# Shaping a minibinder against a CENP-V/GFA domain protein

A phenylalanine in a loop near the target's C-terminus lay at the heart of this site, surrounded by mostly aromatic side chains from the second and third helices of a 63-residue minibinder. The target was a CENP-V/GFA domain-containing protein from Kiloniella, possibly a single domain of it. Every structure and outcome here was predicted by computer, and none was measured.

Target sequence: MTEKIEGGCLCGQVRYQANCTKPLFKVNCHCRDCQRLSGSPYVALVGVKETSFTVTGDLNCFEHQGGSGGAMKSYCCSKCNSRIYGTPEIAKGMVLIIAMSLDKPESYSADADMFVKQAVSWDIMNSEIPKFDGSMFKRGG

Starting binder: VTLDEILQLVKNYPPSFVRFARRASRSFVKENGMDPDDLSEDDAREAVEHVEDLIYWFRAYQQ

In silico complex, binder last:
């Protein structure tokens, strides 16, 4: 099986692919930073290995403090501002793709919801998946 | 080999991480067309690598 994860920005000048057809995890982040960065009640994320991820085009990088602690780098298209992916500096080798930048977003389904106490009241979540007050990778979650 | 046997790798981690790892690895196995109740040698190797990557990131986040 050689299906790839592919996507890009609205204007088309940023394109990416991941050679793994099977992302390592899929998570919805409901934290306030994700809300502000996206303009949506949460951000759907696909976690993949950096070694499988390639991207072309001109991106702006915004470095900020992540909800789990440690620096995050958030990348967007320099022309159209589409949010594309981020990298947590504390977790070397992880790339967090913004799922709605995928060419085939219908294939997305989350494995968990994180930072759920920061969600707005009109944020509707799938009750069938685990909920975390913080990151599922942090002690005390 | 079963996915449940592979998930013994996370048995001593906090319960919240175990719940996440179980869900994420089940999704991984299903999306790859693997049988979680009877993994081939190659499929089991891939599933172990997946769980070990989750463990690596969990440990990295504690620093």
């Amino acid at each position: 099986m050689t299906e790839k994860i592919e996507g890009g920005c609205l204007c088309g000048q940023v394109r990416y692919q991941a050679n793994c057809t099977k992302p390592l995890f899929k998570v919805n982040c409901h934290c306030r930073d994700c809300q502000r960065l996206s303009g949506s009640p949460y951000v759907a994320l696909v976690g993949v290995k950096e070694t499988s991820f390639t991207v072309t085009g001109d991106l702006n990088c915004f470095e900020h403090q992540g909800g789990s602690g440690g620096a995050m780098k958030s990348y967007c298209c320099s022309k159209c501002n589409s949010r594309i992916y981020g990298t947590p500096e504390i977790a070397k080798g992880m790339v967090l793709i913004i799922a709605m930048s995928l060419d085939k977003p219908e294939s997305y389904s989350a494995d968990a919801d994180m930072f759920v106490k920061q969600a707005v009241s009109w944020d509707i979540m799938n009750s069938e998946i685990p909920k975390f007050d913080g990151s599922m990778f942090k002690r005390g979650g | 080999v079963t996915l449940d046997e592979i998930l013994q790798l996370v048995k001593n981690y906090p319960p919240s991480f175990v719940r996440f790892a179980r869900r994420a690895s089940r999704s991984f196995v299903k999306e790859n067309g693997m049988d979680p109740d009877d993994l081939s040698e190659d499929d089991a190797r891939e599933a172990v690598e997946h769980v070990e990557d989750l463990i690596y990131w969990f440990r990295a986040y504690q620093q």

That phenylalanine was target Phe137. Each variant was compared with the current lead, initially the starting binder.

## 1. A60M

Binder Ala60, in helix 3, rested against target Ala91. Replacing it with methionine left the prediction essentially unchanged, and the substitution was not kept.

Met60 only grazed target Ile90 and Ala91, while binder Arg23 lost contact with target Pro130. The longer side chain apparently found little extra surface to bury.

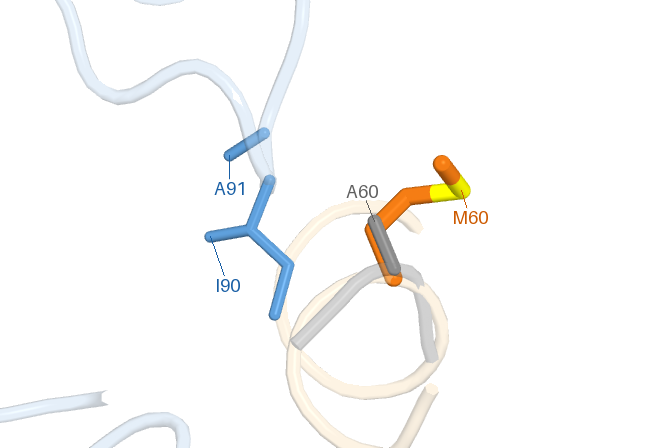
A60M beside target Ile90 and Ala91, with the old side chain in gray, the new one in orange and target residues in blue. Only one of the repeated predictions is pictured each time, with dashes for its possible hydrogen bonds; only those that persist from model to model count as bonds in the text.

## 2. F20W/Y61W

Binder Phe20, in helix 2, sat among target Phe25, Ala112, Phe132, Met136 and Phe137. Binder Tyr61, in helix 3, touched target Ser68, Pro88, Ile90, Ala91 and Phe137 and made a backbone hydrogen bond to Lys138. With tryptophan at both positions, the variant came out behind in the prediction.

Neither new ring could be placed reliably. Tryptophan may have been too bulky for one or both of these well-surrounded positions.

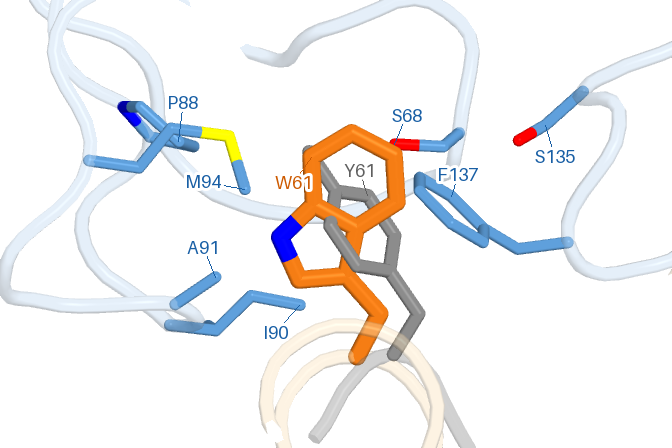
Y61W with target residues including Pro88, Ile90, Ala91 and Phe137.

## 3. S16L/W57Y

Binder Ser16, in helix 2, touched target Phe132, and binder Trp57, in helix 3, lay against target Leu24, Phe25, Met94 and Phe137. Together the substitutions were predicted to boost binding, and this variant became the current lead.

Leu16 reached target Pro130 as well as Phe132. Tyr57 traded target Phe25 for Ala91 and hydrogen-bonded to the backbone of Gly93. Elsewhere, binder Phe20 and Ala24 gained contact with target Asp111, while binder Ala60 loosened from target Ala91. Leucine's larger nonpolar surface and tyrosine's hydroxyl were both plausible contributors, but neither substitution was tried alone.

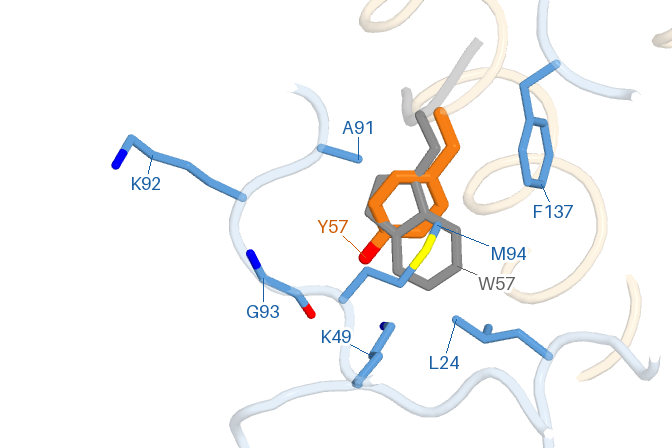
W57Y with target residues including Leu24, Ala91, Gly93, Met94 and Phe137.

## 4. F20I

Isoleucine replaced binder Phe20, which now touched target Asp111 along with Phe25, Ala112, Phe132, Met136 and Phe137. The result was expected to be a much weaker binder.

No dependable bound arrangement emerged. Isoleucine preserved hydrophobicity, so the loss suggested that this aromatic-rich patch needed the reach and flat face of a ring.

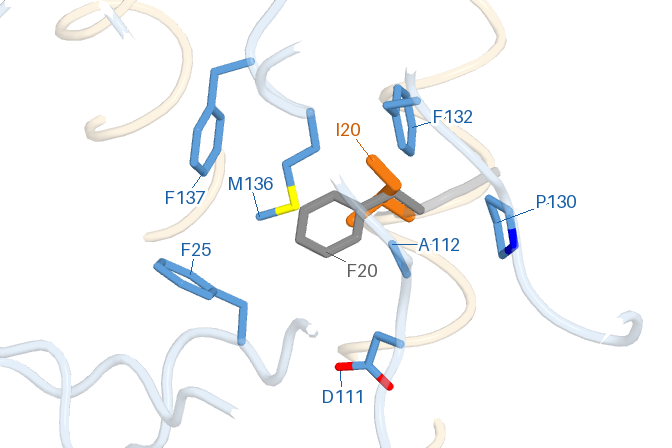
F20I with target residues including Phe25, Phe132, Met136 and Phe137.

## 5. H50M

Binder His50, in helix 3, leaned on target Leu24 and hydrogen-bonded to its backbone. Methionine here was predicted to diminish binding.

Met50 still touched Leu24 but made no hydrogen bond, and binder Leu16 slipped off target Pro130. Histidine's ring nitrogens can pair with backbone groups, a role that methionine's packing probably could not replace.

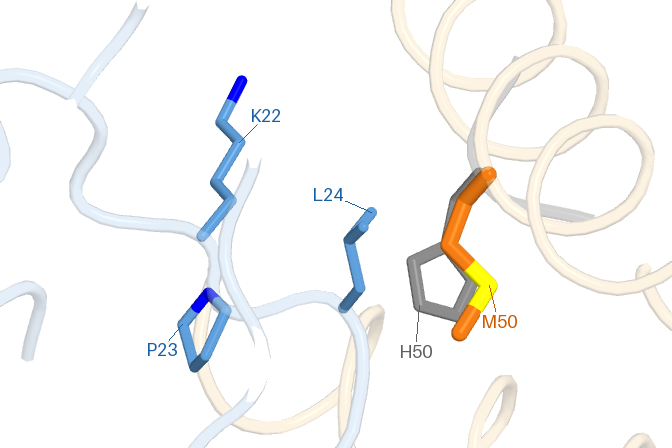
H50M beside target Lys22, Pro23 and Leu24.

## 6. F58W

Binder Phe58, in helix 3, contacted target Phe137 and Arg139. The tryptophan variant came out ahead in the prediction, so F58W joined S16L/W57Y in the current lead.

Trp58 kept the same partners, and binder Asn32 gained a hydrogen bond to target Thr21. The broader indole may have covered those partners more fully, since it suits both a neighboring ring and arginine's flat, charged end.

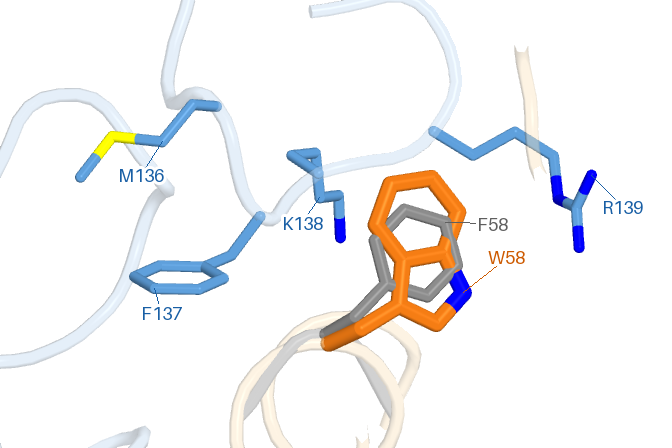
F58W beside target Met136, Phe137, Lys138 and Arg139.

## 7. F28E/N32Y/D53W/Y61I

In helix 2, binder Phe28 and Asn32 touched target Lys22, with Asn32 also bonded to Thr21. In helix 3, binder Asp53 touched target Leu24 and formed a salt bridge with Lys49, while binder Tyr61 spanned a surface including target Ile90, Ala91 and Phe137. Changing all four put the variant far behind in the prediction.

Its position on the target was uncertain. Removing a salt bridge and two aromatic side chains from their partners could all have hurt, and no single substitution could be blamed.

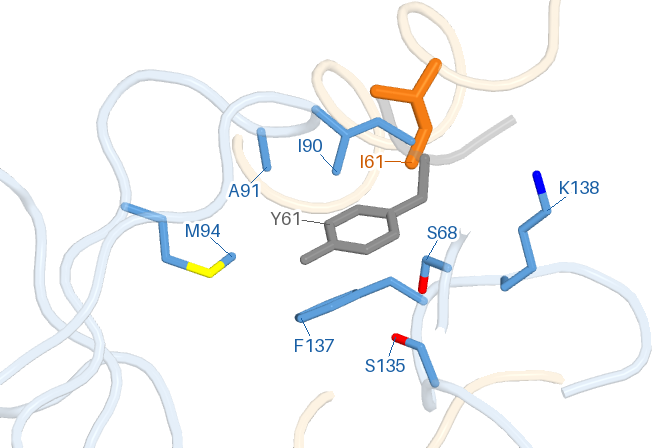
Y61I, with the variant laid onto the earlier design's pose, near target Ile90, Ala91, Ser135 and Phe137.

## 8. Q62N

Binder Gln62, at the end of helix 3, hydrogen-bonded to the backbone of target Phe137 and Arg139. Shortening it to asparagine made no appreciable difference to the prediction, and the current lead stood.

Asn62 preserved those bonds and added packing against target Lys138 and Arg139, while binder Tyr61 lost target Ser135. Either amide seemed able to serve here.

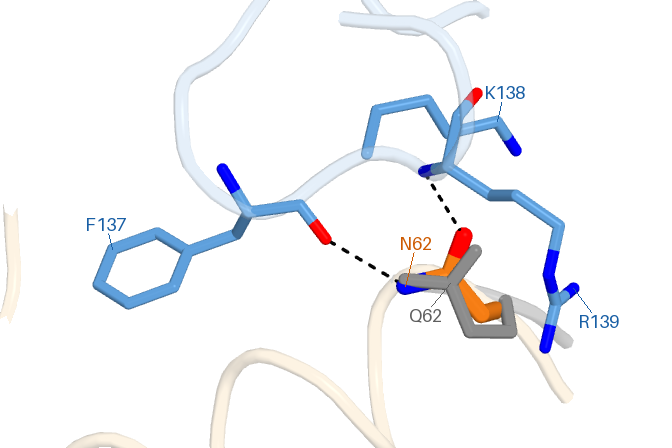
Q62N beside target Phe137, Lys138 and Arg139.

## 9. N12G/R23K

Binder Asn12 lay in a loop with no consistent target contact, whereas binder Arg23, in helix 2, rested on target Asp111 and Ile129. The double variant was expected to be a weaker binder.

Gly12 likewise found no steady partner, and Lys23 retained only Asp111. Binder Leu16 lost target Pro130, and binder Tyr61 lost its backbone bond to target Lys138. Lysine's shorter reach could have mattered, as could added loop flexibility from glycine.

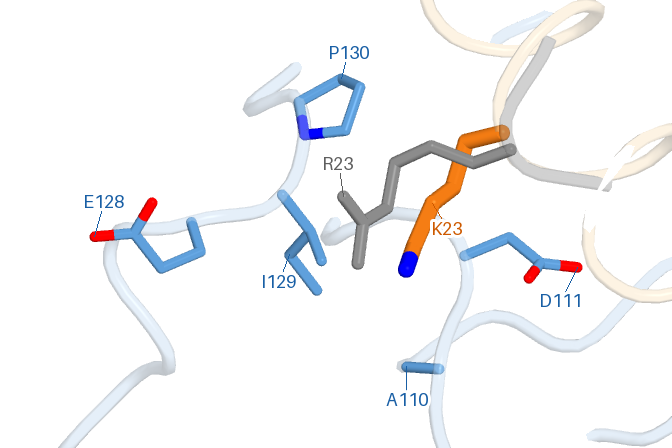
R23K with target residues including Asp111, Ile129 and Pro130.

## 10. L16I

Binder Leu16, lying across target Pro130 and Phe132, was exchanged for its isomer isoleucine. This was predicted to diminish binding sharply.

Ile16 held only Phe132. Binder Ala24 also lost target Asp111, and binder Tyr61 lost target Ser135 and its bond to Lys138. Isoleucine branches closer to the backbone and favors helices less than leucine, which may have altered how the whole binder sat.

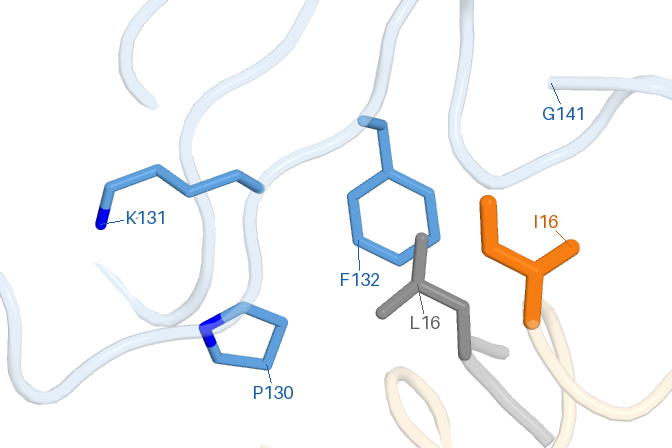
L16I with target residues including Pro130, Lys131 and Phe132.

## 11. Y57Q

Binder Tyr57 touched target Leu24, Ala91, Met94 and Phe137 and bonded to the Gly93 backbone. With glutamine in its place, the variant fell behind in the prediction.

Gln57 kept only Met94 and Phe137. Binder Tyr61 lost target Ala91 and exchanged its Lys138 hydrogen bond for packing, and binder Asn32 lost its bond to target Thr21. A flexible polar side chain probably filled this largely nonpolar space less well than a ring.

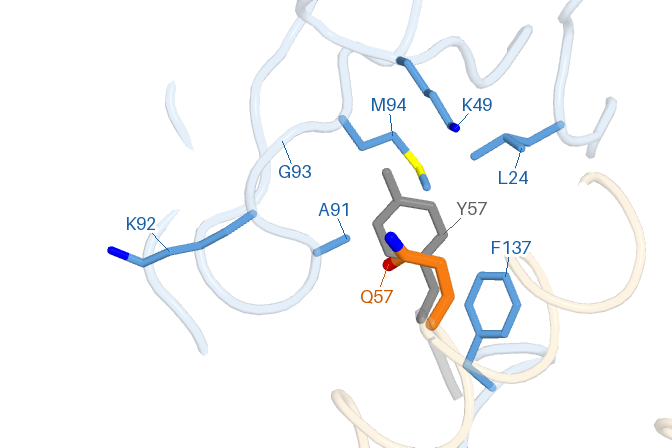
Y57Q with target residues including Leu24, Gly93, Met94 and Phe137.

## 12. E31D/Q62N

Binder Glu31, in helix 2, formed a salt bridge with target Lys26, and binder Gln62 bonded to the target backbone at Phe137 and Arg139. Shortening both was expected to give a weaker binder.

Asp31 kept the salt bridge, Asn62 behaved as in variant 8, and binder Tyr61 again lost target Ser135. Because Q62N alone had been neutral, E31D or the pairing seemed responsible, although the contacts did not show why.

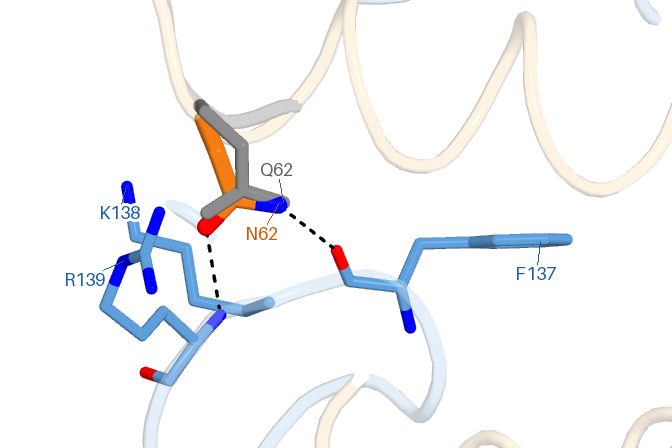
Q62N in the double variant, beside target Phe137, Lys138 and Arg139.

## 13. E31D/W58Y

Binder Glu31, the partner of target Lys26, again became aspartate, while tyrosine replaced binder Trp58 against target Phe137 and Arg139. The pair was predicted to diminish binding.

The salt bridge survived, but Tyr58 no longer reached Arg139, and the binder's hydrogen bonds to target Thr21 and Lys138 disappeared. A preference for the larger ring would fit variant 6, though E31D may have shared the cost.

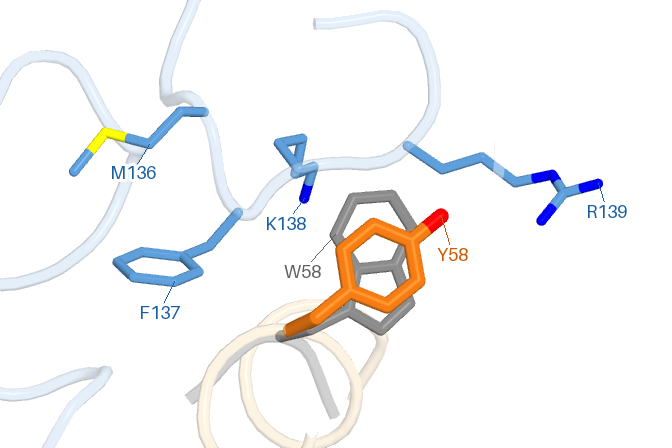
W58Y beside target Met136, Phe137, Lys138 and Arg139.

## 14. S27A/E31D/A60L/Q62N

In the current lead, binder Ser27, in helix 2, hydrogen-bonded to target Lys26, which also paired with binder Glu31. Binder Ala60 only brushed target Ile90 and Ala91, and binder Gln62 held the target backbone at Phe137 and Arg139. The combination came out ahead in the prediction, and all four substitutions were carried forward.

Ala27 made only glancing contact with target Lys26 and Asp111, and Asp31 maintained the salt bridge. Leu60 settled against target Ala91, while Asn62 kept the backbone bonds and added packing with target Lys138 and Arg139. Binder Phe20, Asn32 and Tyr61 lost their links to target Ala112, Thr21 and Ser68, respectively.

Since E31D/Q62N had fallen behind, S27A, A60L or both presumably made the difference. Alanine favors helices and leucine offers more nonpolar surface, but their effects were not separated.

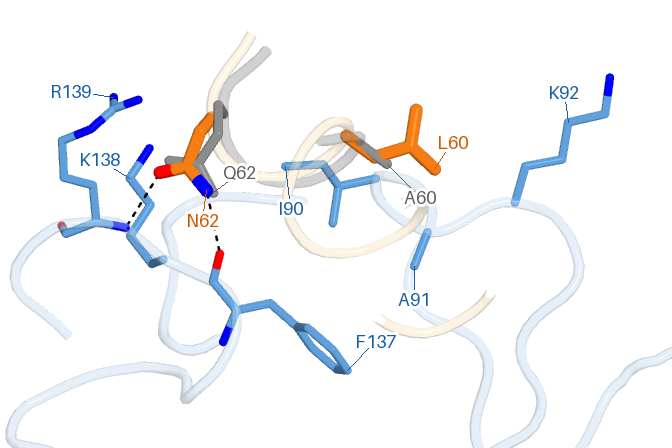
Q62N and A60L with target residues including Ile90, Ala91, Lys138 and Arg139.

## 15. F20L/R23F/E46Y/N62Q

Binder Phe20 occupied its aromatic-rich patch, and binder Arg23 now lay on target Ile129 and Pro130. In helix 3, binder Glu46 skimmed target Lys22, and binder Asn62 engaged target Phe137 through Arg139. With all four replaced, the variant was expected to be a far weaker binder.

The complex was too uncertain for contacts to be read. Losing the Phe20 ring was a reasonable suspect after variant 4, but the other substitutions could have contributed.

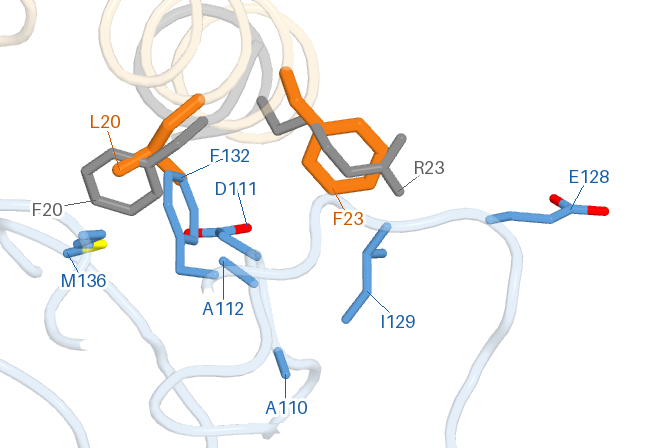
F20L and R23F with target residues including Asp111, Ile129, Phe132 and Met136.

## 16. F20L/N32D

Binder Phe20 contacted target Phe25, Asp111, Phe132, Met136 and Phe137, while binder Asn32 touched target Lys22. Substituting leucine and aspartate left the variant far behind in the prediction.

Again, no trustworthy placement was found. N32D was never tried alone, but the result fitted the idea that an aliphatic side chain could not stand in for Phe20.

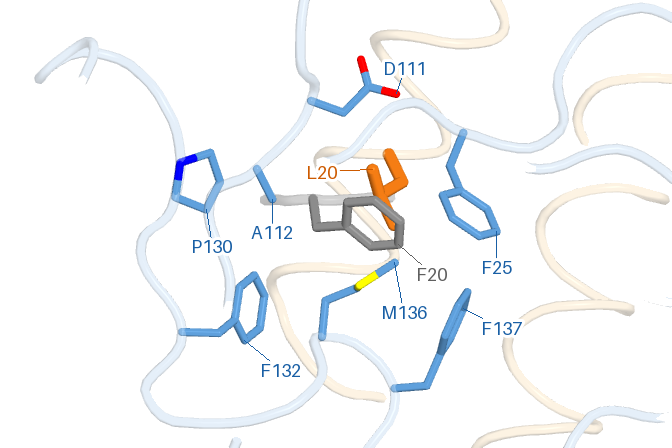
F20L, with the variant laid onto the earlier design's pose, near target Phe25, Phe132, Met136 and Phe137.

## The best design and what the predictions favored

Variant 14 was the best overall, carrying S16L/S27A/E31D/W57Y/F58W/A60L/Q62N. It was expected to be a much stronger binder than the starting design, and its interface was modelled with confidence.

Final binder: VTLDEILQLVKNYPPLFVRFARRASRAFVKDNGMDPDDLSEDDAREAVEHVEDLIYYWRLYNQ

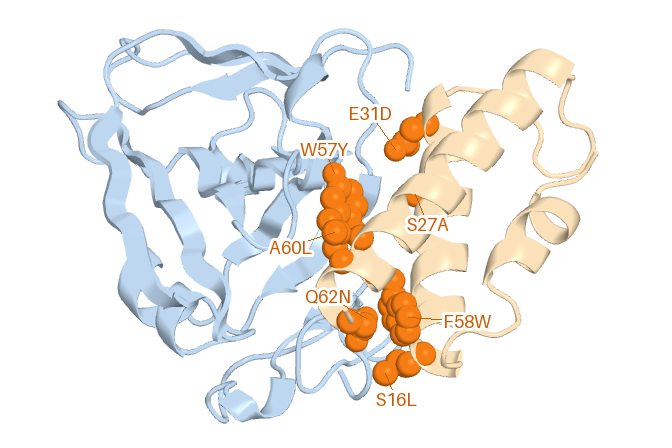
The final complex, with the target in pale blue, the binder in pale orange and side chains that differ from the start as orange spheres.

The predictions favored a largely aromatic enclosure for target Phe137, built from binder Phe17, Phe20, Leu54, Tyr57, Trp58 and Tyr61. Single substitutions supported phenylalanine over isoleucine at binder position 20, tyrosine over glutamine at 57 and tryptophan over phenylalanine at 58. They also strongly supported leucine over isoleucine at 16, facing target Pro130 and Phe132.

Around this core, the favored design used His50 to bond to the backbone of target Leu24, an amide at 62 for the backbone of target Phe137 and Arg139, and acidic residues at 31, 49 and 53 opposite target Lys26 and Lys49. Binder Ala27 and Leu60 were supported only as part of a group.

The predictions argued against isoleucine at binder position 16, methionine at 50, glutamine at 57 and every tested replacement of Phe20. Variants that replaced binder Arg23 or Tyr61 also fell behind, though always alongside other changes. At this site, side-chain shape appeared to matter even when hydrophobicity was preserved.